# Designing a minibinder against leucine-responsive regulatory protein

The target is leucine-responsive regulatory protein from Pseudomonadota.

Target sequence: MDDKDLQILKLVQSNARLTADALSLEVGLSPPAIQKRLRKLRDTGVIENEIAVLSPAKLGRELTVIVQVVLERENRMYLDTFKRTMRNAPQVQQCYYTTGEADFVLVMTVKNIKEYEEFTQEYFFDQSNVSRFTTSVVMDRVKVSLDIL

Starting binder: SKKIKLFKLMDFALQYYSKLTKEGVKEAKKILEEMEKEVDVLEGIKIALDKVKNGSKKEKPIYAYVALMFIEEELKRLKQ

The predicted pose of the binder on its target:
């Protein structure tokens, strides 16, 4: 991976809709050369995903919460079950298996407190492997970015 | 601001919410329904949070639920 690849990545990480023509002007490579490099970066997994970032508030998800979860049982079967459950939960946007006191950290968006209550009943209380959880209300989304370059 | 204050009250109530049982949810919903007939939203928040702060061990999570629902109603009103 060379300096041209890095220049391309810096631009596309925040705007994946940039055309090969637009990138050509910024990077100083022909549009076909840009497309060839982008294909390789995708194929090798350097570009993991290309997505639109949506506004939770404008889509009616007015409450964002960060939840720390401690499981009762932590053997491989219970961990894999919780991971799979969180992967499939539409209210959960991010789920991290972490070191420290909590086992998992979730970033969630919901319409309101009632939806959060329903989520906790279905996913935390009904299954009982959750020993405890703590909830932090996000008061302001000061920065929400996946940029690393 | 009023929204920031409501979020801090929500955070306080949420500290007790995780201790609520399924039976407690049924009781909390009954209490909420009855209070909605008797008091306005701001009074409901005040009464419920007083019970979260000063109530019995069993009452605290029940009234945390009640407080959360009244706070949600006030947040809706502020959106306009």
């Amino acid at each position: 991976m060379d300096d041209k690849d890095l220049q391309i990545l810096k631009l596309v990480q925040s705007n994946a809709r940039l055309t090969a023509d637009a990138l050509s002007l910024e990077v100083g490579l022909s549009p076909p050369a840009i497309q060839k490099r982008l294909r390789k970066l995708r194929d090798t997994g350097v570009i993991e995903n290309e997505i639109a970032v949506l506004s939770p508030a404008k889509l009616g998800r007015e409450l964002t919460v960060i939840v720390q979860v401690v499981l009762e049982r932590e053997n491989r079967m219970y961990l894999d079950t919780f991971k799979r459950t969180m992967r499939n939960a539409p209210q959960v946007q991010q789920c991290y298996y972490t070191t420290g006191e909590a086992d998992f950290v979730l970033v969630m968006t919901v319409k309101n407190i009632k939806e959060y209550e329903e989520f906790t009943q279905e996913y935390f209380f009904d299954q009982s492997n959750v020993s405890r959880f703590t909830t932090s209300v996000v008061m302001d989304r000061v920065k929400v970015s996946l940029d690393i370059l | 601001s009023k929204k920031i204050k409501l979020f801090k009250l929500m955070d306080f109530a949420l500290q007790y919410y995780s201790k609520l049982t399924k039976e407690g949810v049924k009781e909390a919903k009954k209490i909420l329904e009855e209070m909605e007939k008797e008091v306005d939203v701001l009074e409901g928040i005040k009464i419920a949070l007083d019970k979260v702060k000063n109530g019995s061990k069993k009452e605290k999570p029940i009234y945390a639920y009640v407080a959360l629902m009244f706070i949600e109603e006030e947040l809706k009103r502020l959106k306009q």

All structures and changes in binding described here are computed predictions, not laboratory measurements.

## Binder helix 4 and the surface around target I113

Problem: What happens when the starting binder, our first reference, takes I4→K, L20→M, L68→F and E72→A? I4 touches target M139, L20 grazes target F125, and L68 rests on target I113. E72 hydrogen-bonds to the target backbone at I113 and K114.

Solution: Predicted binding is reduced. The mutant cannot be placed reliably, so contacts offer no explanation.

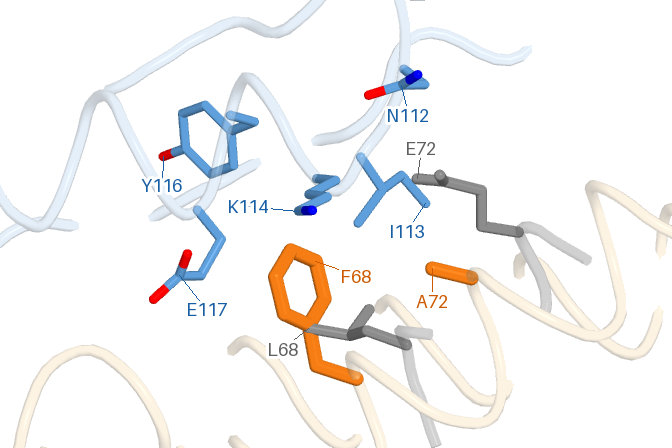
Binder E72→A and L68→F near target I113 and K114, with old side chains gray, new ones orange and target residues blue. Dashes in these pictures mark polar contacts in a single prediction; the text follows the consensus of the predictions, so the two can differ.

Problem: How about M10→Y, K22→N, E72→M and K79→Y? M10 nestles among target L63, I113 and V137, and E72 holds the target backbone. K22 and K79 form salt bridges with target D126 and E62, respectively.

Solution: This mutant ranks far worse, and its position is uncertain. Crowding at binder position 10 or lost polar interactions could contribute.

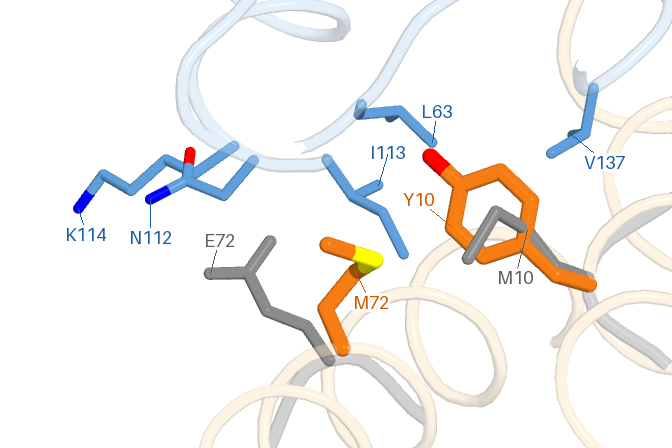
Binder E72→M and M10→Y, overlaid on the reference pose, near target L63, I113 and V137.

Problem: What does E72→N do alone, replacing the glutamate that lies against target N112 and I113?

Solution: Predicted binding is improved, and this becomes the reference. N72 keeps both contacts and the hydrogen bond to target I113, though not the one to K114. Binder I71 gains target I113, binder M69 gains target E117, and binder Y17 trades E117 for target F133. A shorter, neutral amide may let neighbouring side chains settle while still engaging the backbone.

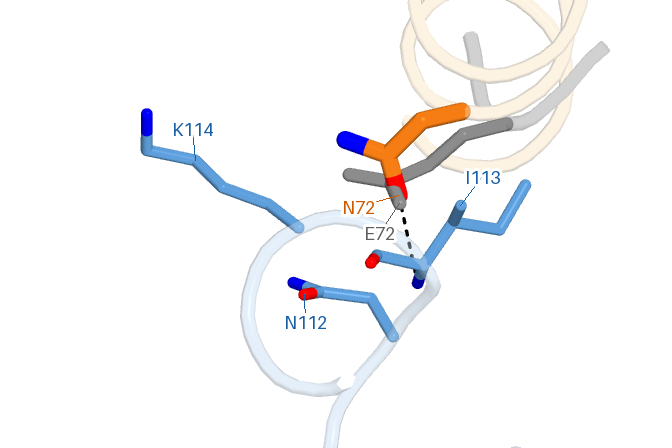
Binder E72→N beside target N112, I113 and K114.

## Binder helix 1 and the target strand

Problem: What follows from L14→A, where leucine lies against target Y116 and T135?

Solution: The substitution is predicted to be deleterious. Alanine retains T135 but no longer reaches Y116, probably leaving a gap in the hydrophobic packing.

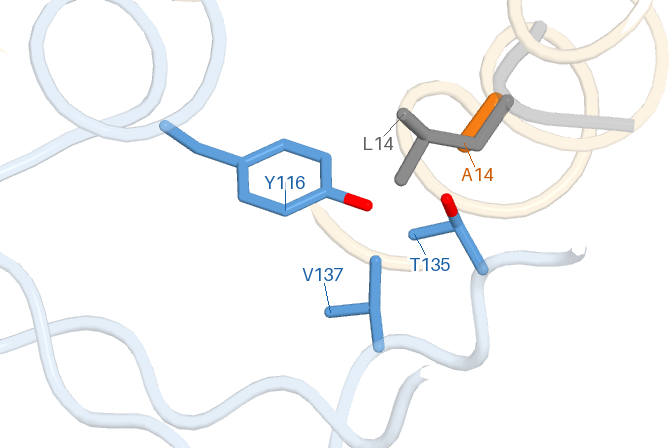
Binder L14→A near target Y116, T135 and V137.

Problem: How do F7→M, Y17→W, K22→N and L68→M fare together? F7 covers target V137 and M139, while Y17 hydrogen-bonds to target T120 beside F125 and F133. K22 pairs with target D126, and L68 meets target I113.

Solution: The result is a far poorer predicted binder, with no dependable placement. Tryptophan lacks tyrosine's hydroxyl, which may matter, but no substitution is isolated.

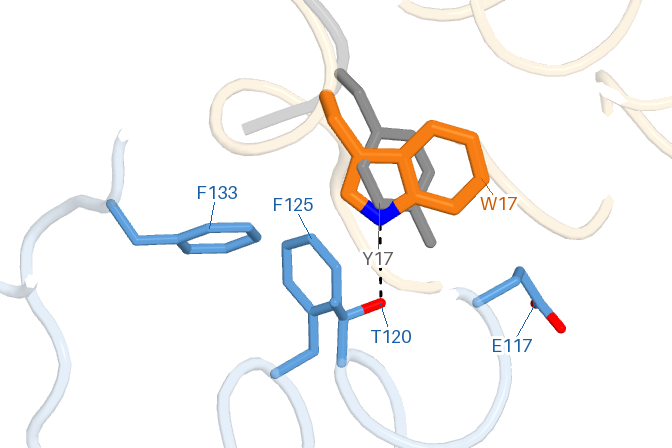
Binder Y17→W among target T120, F125 and F133.

Problem: And M10→E, D11→E, K22→L and L68→Y? M10 and L68 share target I113, D11 hydrogen-bonds to the backbone of target V137, and K22 pairs with target D126.

Solution: Predicted binding is greatly reduced, and no convincing complex emerges. One possible cost is burying a charge at binder position 10.

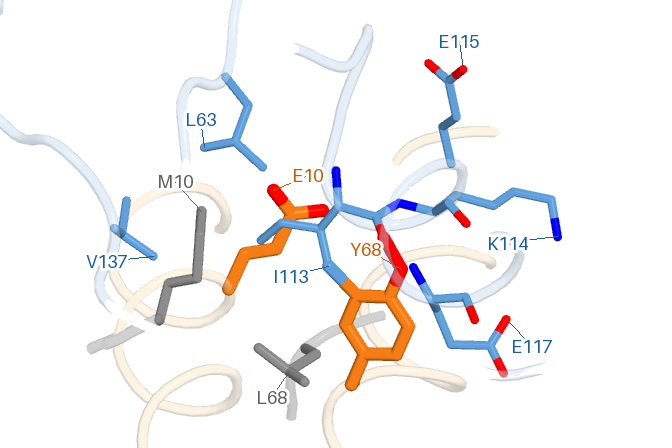
Binder L68→Y and M10→E near target L63, I113 and V137.

Problem: What would you expect from F7→E, Y65→H, L68→K and M69→I? F7 lies over target V137 and M139, and L68 over target I113. Y65 and M69 touch target E117, the tyrosine also hydrogen-bonding to it.

Solution: The mutant is predicted to bind far worse. Its orientation is unresolved, but placing charges opposite nonpolar target residues is a plausible cause.

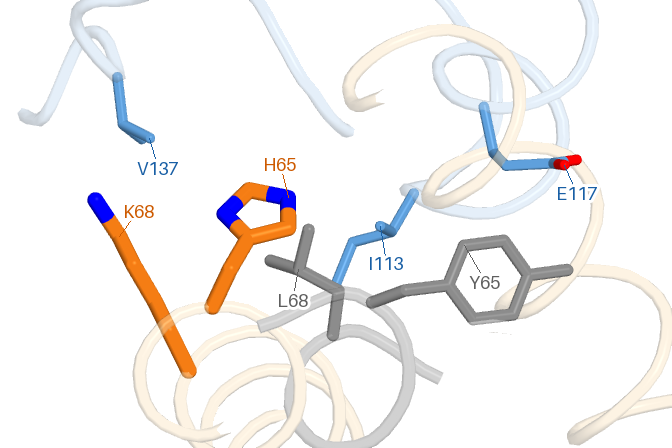
Binder L68→K and Y65→H, superimposed on the reference pose, near target I113 and E117.

## Around target E117 and V137

Problem: Binder M69 touches the acidic target residue E117. How does M69→R rank?

Solution: It ranks worse. The arginine ends up near target K114, another positive charge. Binder L14 gains contact with target I113, but binder I71 loses it, and binder N72 loses its hydrogen bond there. Repulsion probably unsettles helix 4.

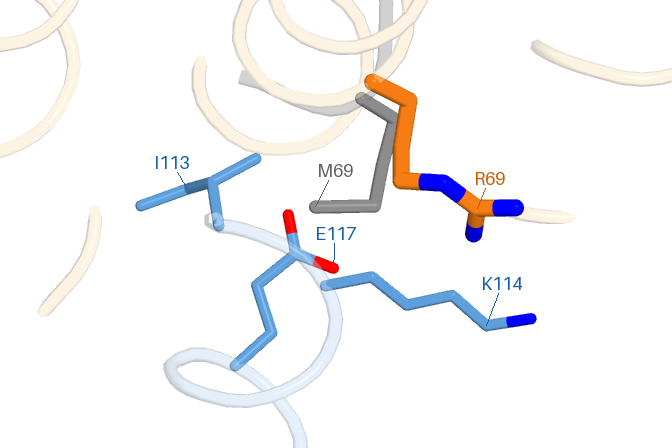
Binder M69→R near target I113, K114 and E117.

Problem: What about D11→G, where aspartate touches target V137 and hydrogen-bonds to its backbone?

Solution: Predicted binding is greatly improved, so G11 joins N72 in the reference. Glycine only brushes V137, and no new contact explains the gain. Perhaps stripping water from the aspartate beside the strand costs more than its hydrogen bond returns.

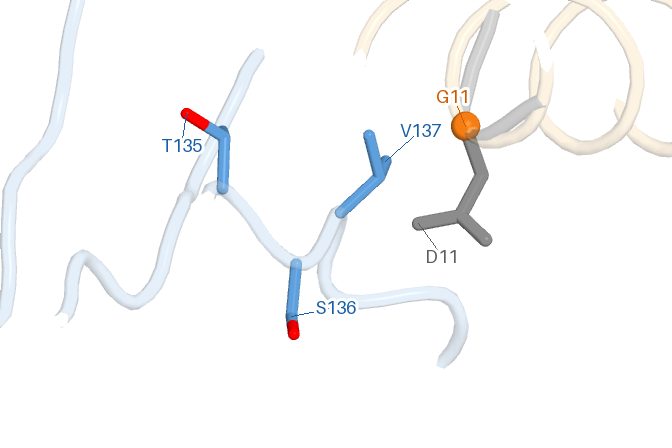
Binder D11→G beside target T135, S136 and V137.

Problem: Binder F7 now sits among target L63, V137 and M139. What does adding a hydroxyl through F7→Y do?

Solution: It is predicted to be neutral, and the reference stays. Y7 gains a hydrogen bond to the backbone of target E62 but loses L63, changes that may offset each other.

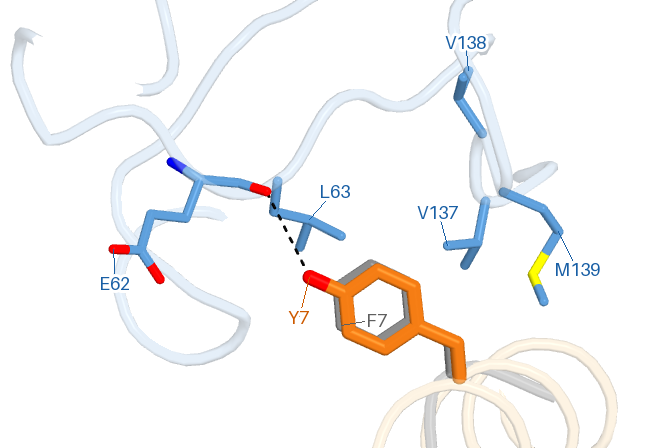
Binder F7→Y near target E62, L63, V137 and M139.

Problem: Where do K8→F, Y17→M, K29→T and N72→L lead? K8 touches target M139, and K29 skims target E117. Y17 hydrogen-bonds to target T120, and N72 to the backbone of target I113.

Solution: This mutant ranks far worse and has no trustworthy pose. Neither methionine nor leucine is likely to reproduce those side-chain hydrogen bonds, which may be part of the reason.

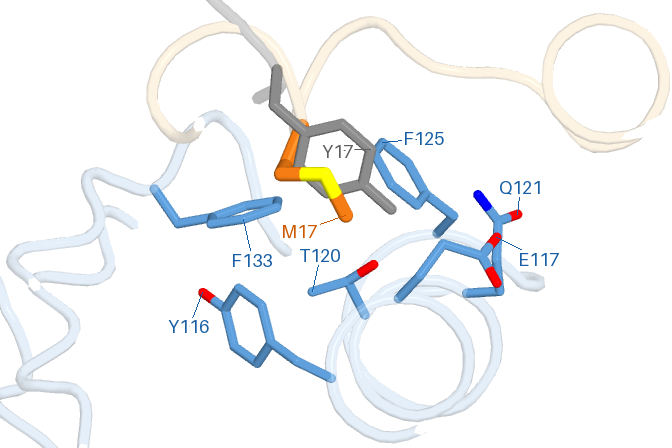
Binder Y17→M among target T120, F125 and F133.

Problem: What comes of L14→F, L20→I, V25→T and L68→I? L14 meets target Y116 and T135, L20 grazes target F125, V25 touches target Q121, and L68 rests on target I113.

Solution: Predicted binding is sharply reduced. Yet F14 adds target I113 and V137, and I20 sits more firmly against F125. Elsewhere, among other shifts, binder M10 loses target L63. The contacts do not readily explain so large a drop, though the new β-branched I68 may suit its helix poorly.

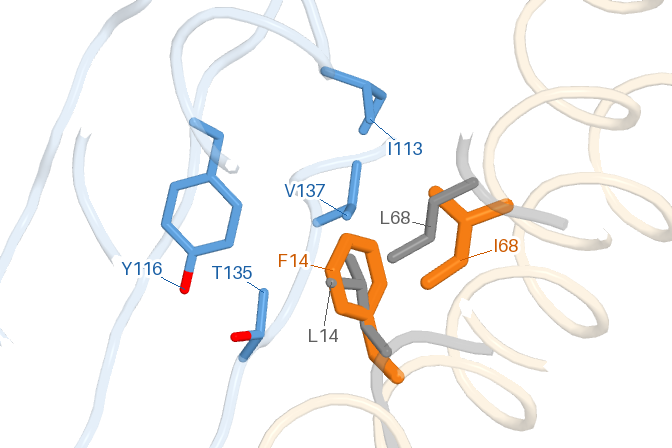
Binder L14→F and L68→I near target I113, Y116, T135 and V137.

## The target loops at the rim

Problem: How do F7→Y, V25→Y, L75→W and K76→E compare with the reference? F7 contacts target L63, V137 and M139, and V25 meets target Q121. L75 scarcely reaches target I113, and K76 has no consistent partner.

Solution: This is a better predicted binder, and all four substitutions enter the reference. Y7 keeps the phenylalanine's contacts, while W75 spreads across target E62, L63 and N112. Y25 hydrogen-bonds to target E117 and E76 to target N112, and binder N72 gains a bond to the backbone of target K114. Since F7→Y alone is neutral, the gain probably involves the other substitutions, though none can be singled out.

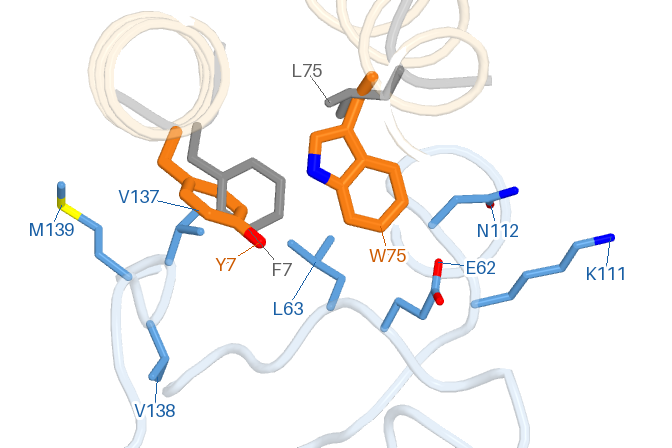
Binder F7→Y and L75→W near target E62, L63, N112 and M139.

Problem: Binder K22 now makes only glancing contact with target D126. What is the effect of K22→Q?

Solution: Predicted binding is essentially unchanged, and K22 stays. Glutamine lies against D126, suggesting that a positive charge is dispensable here.

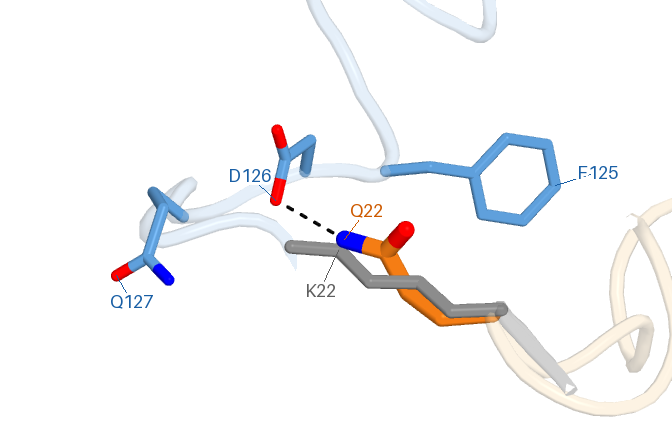
Binder K22→Q beside target F125, D126 and Q127.

Problem: What if I4→E replaces the isoleucine resting on target M139?

Solution: The mutant ranks about the same, so I4 remains. Glutamate still touches M139, perhaps through its methylene groups while the charge faces water.

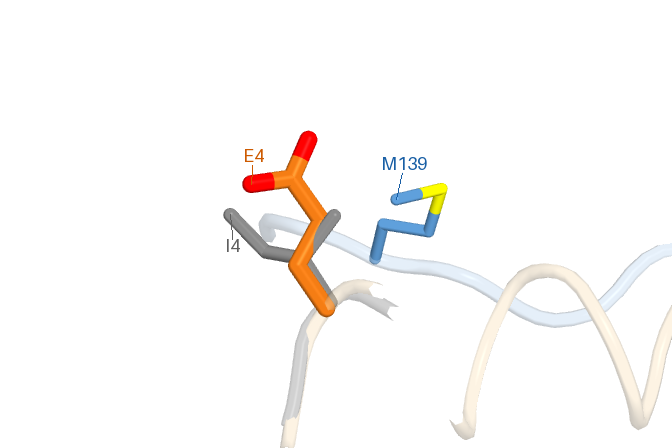
Binder I4→E beside target M139.

Problem: What do K8→F, S18→P, M69→R and W75→L do together? K8 touches target M139, S18 hydrogen-bonds to the backbone of target F133, and M69 meets target E117. W75 covers target E62, L63 and N112.

Solution: The mutant is predicted to bind worse. F8 keeps M139 and binder Y17 gains a hydrogen bond to target Q121, but P18 loses the backbone bond. R69 again approaches target K114, and L75 merely brushes target I113. The lost bond, repulsion and reduced coverage could each contribute.

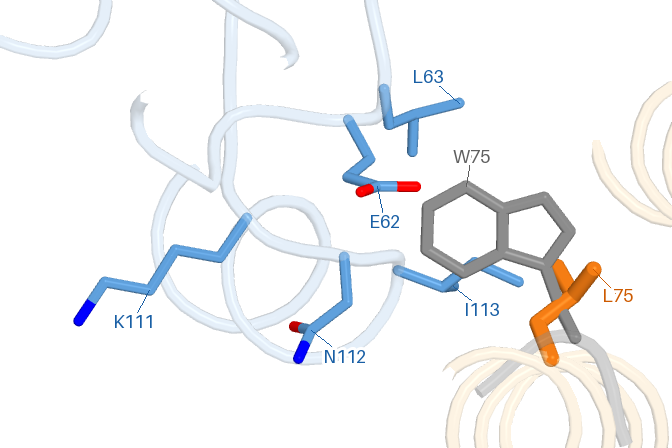
Binder W75→L near target E62, L63, N112 and I113.

## The whole interface

The best design carries F7→Y, D11→G, V25→Y, E72→N, L75→W and K76→E. It ranks far better than the start, and its interface is predicted with confidence.

Final binder: SKKIKLYKLMGFALQYYSKLTKEGYKEAKKILEEMEKEVDVLEGIKIALDKVKNGSKKEKPIYAYVALMFINEEWERLKQ

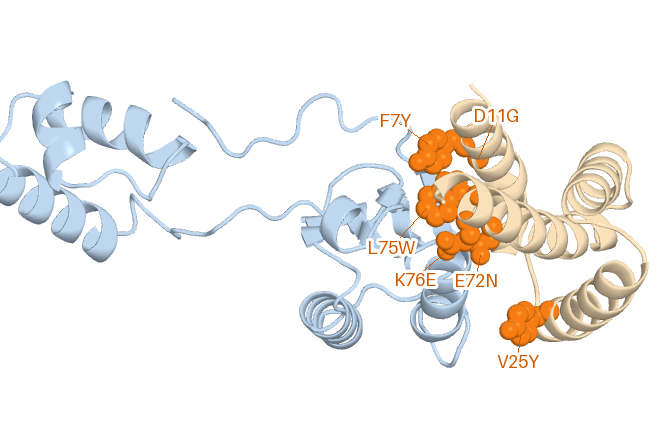
The final complex, with the target pale blue, the binder pale orange and side chains that differ from the start as orange spheres.

The predictions favor a nonpolar centre, with binder M10, L68 and I71 around target I113, an aromatic ring at binder position 7, and leucine at 14 to reach target Y116. Single substitutions support glycine over aspartate at binder position 11, and asparagine over glutamate at 72.

Around that centre, the favored design makes hydrogen bonds through binder Y17, S18, Y25 and E76, and lays the broad ring of W75 beside target L63. The evidence for these comes only from combined substitutions. Binder positions 4 and 22 each tolerate a change of charge.

The predictions argue against shrinking binder L14 to alanine or placing arginine at 69, near target K114. Less directly, they also discourage charges at binder positions 7, 10 and 68, which face the target's hydrophobic surface.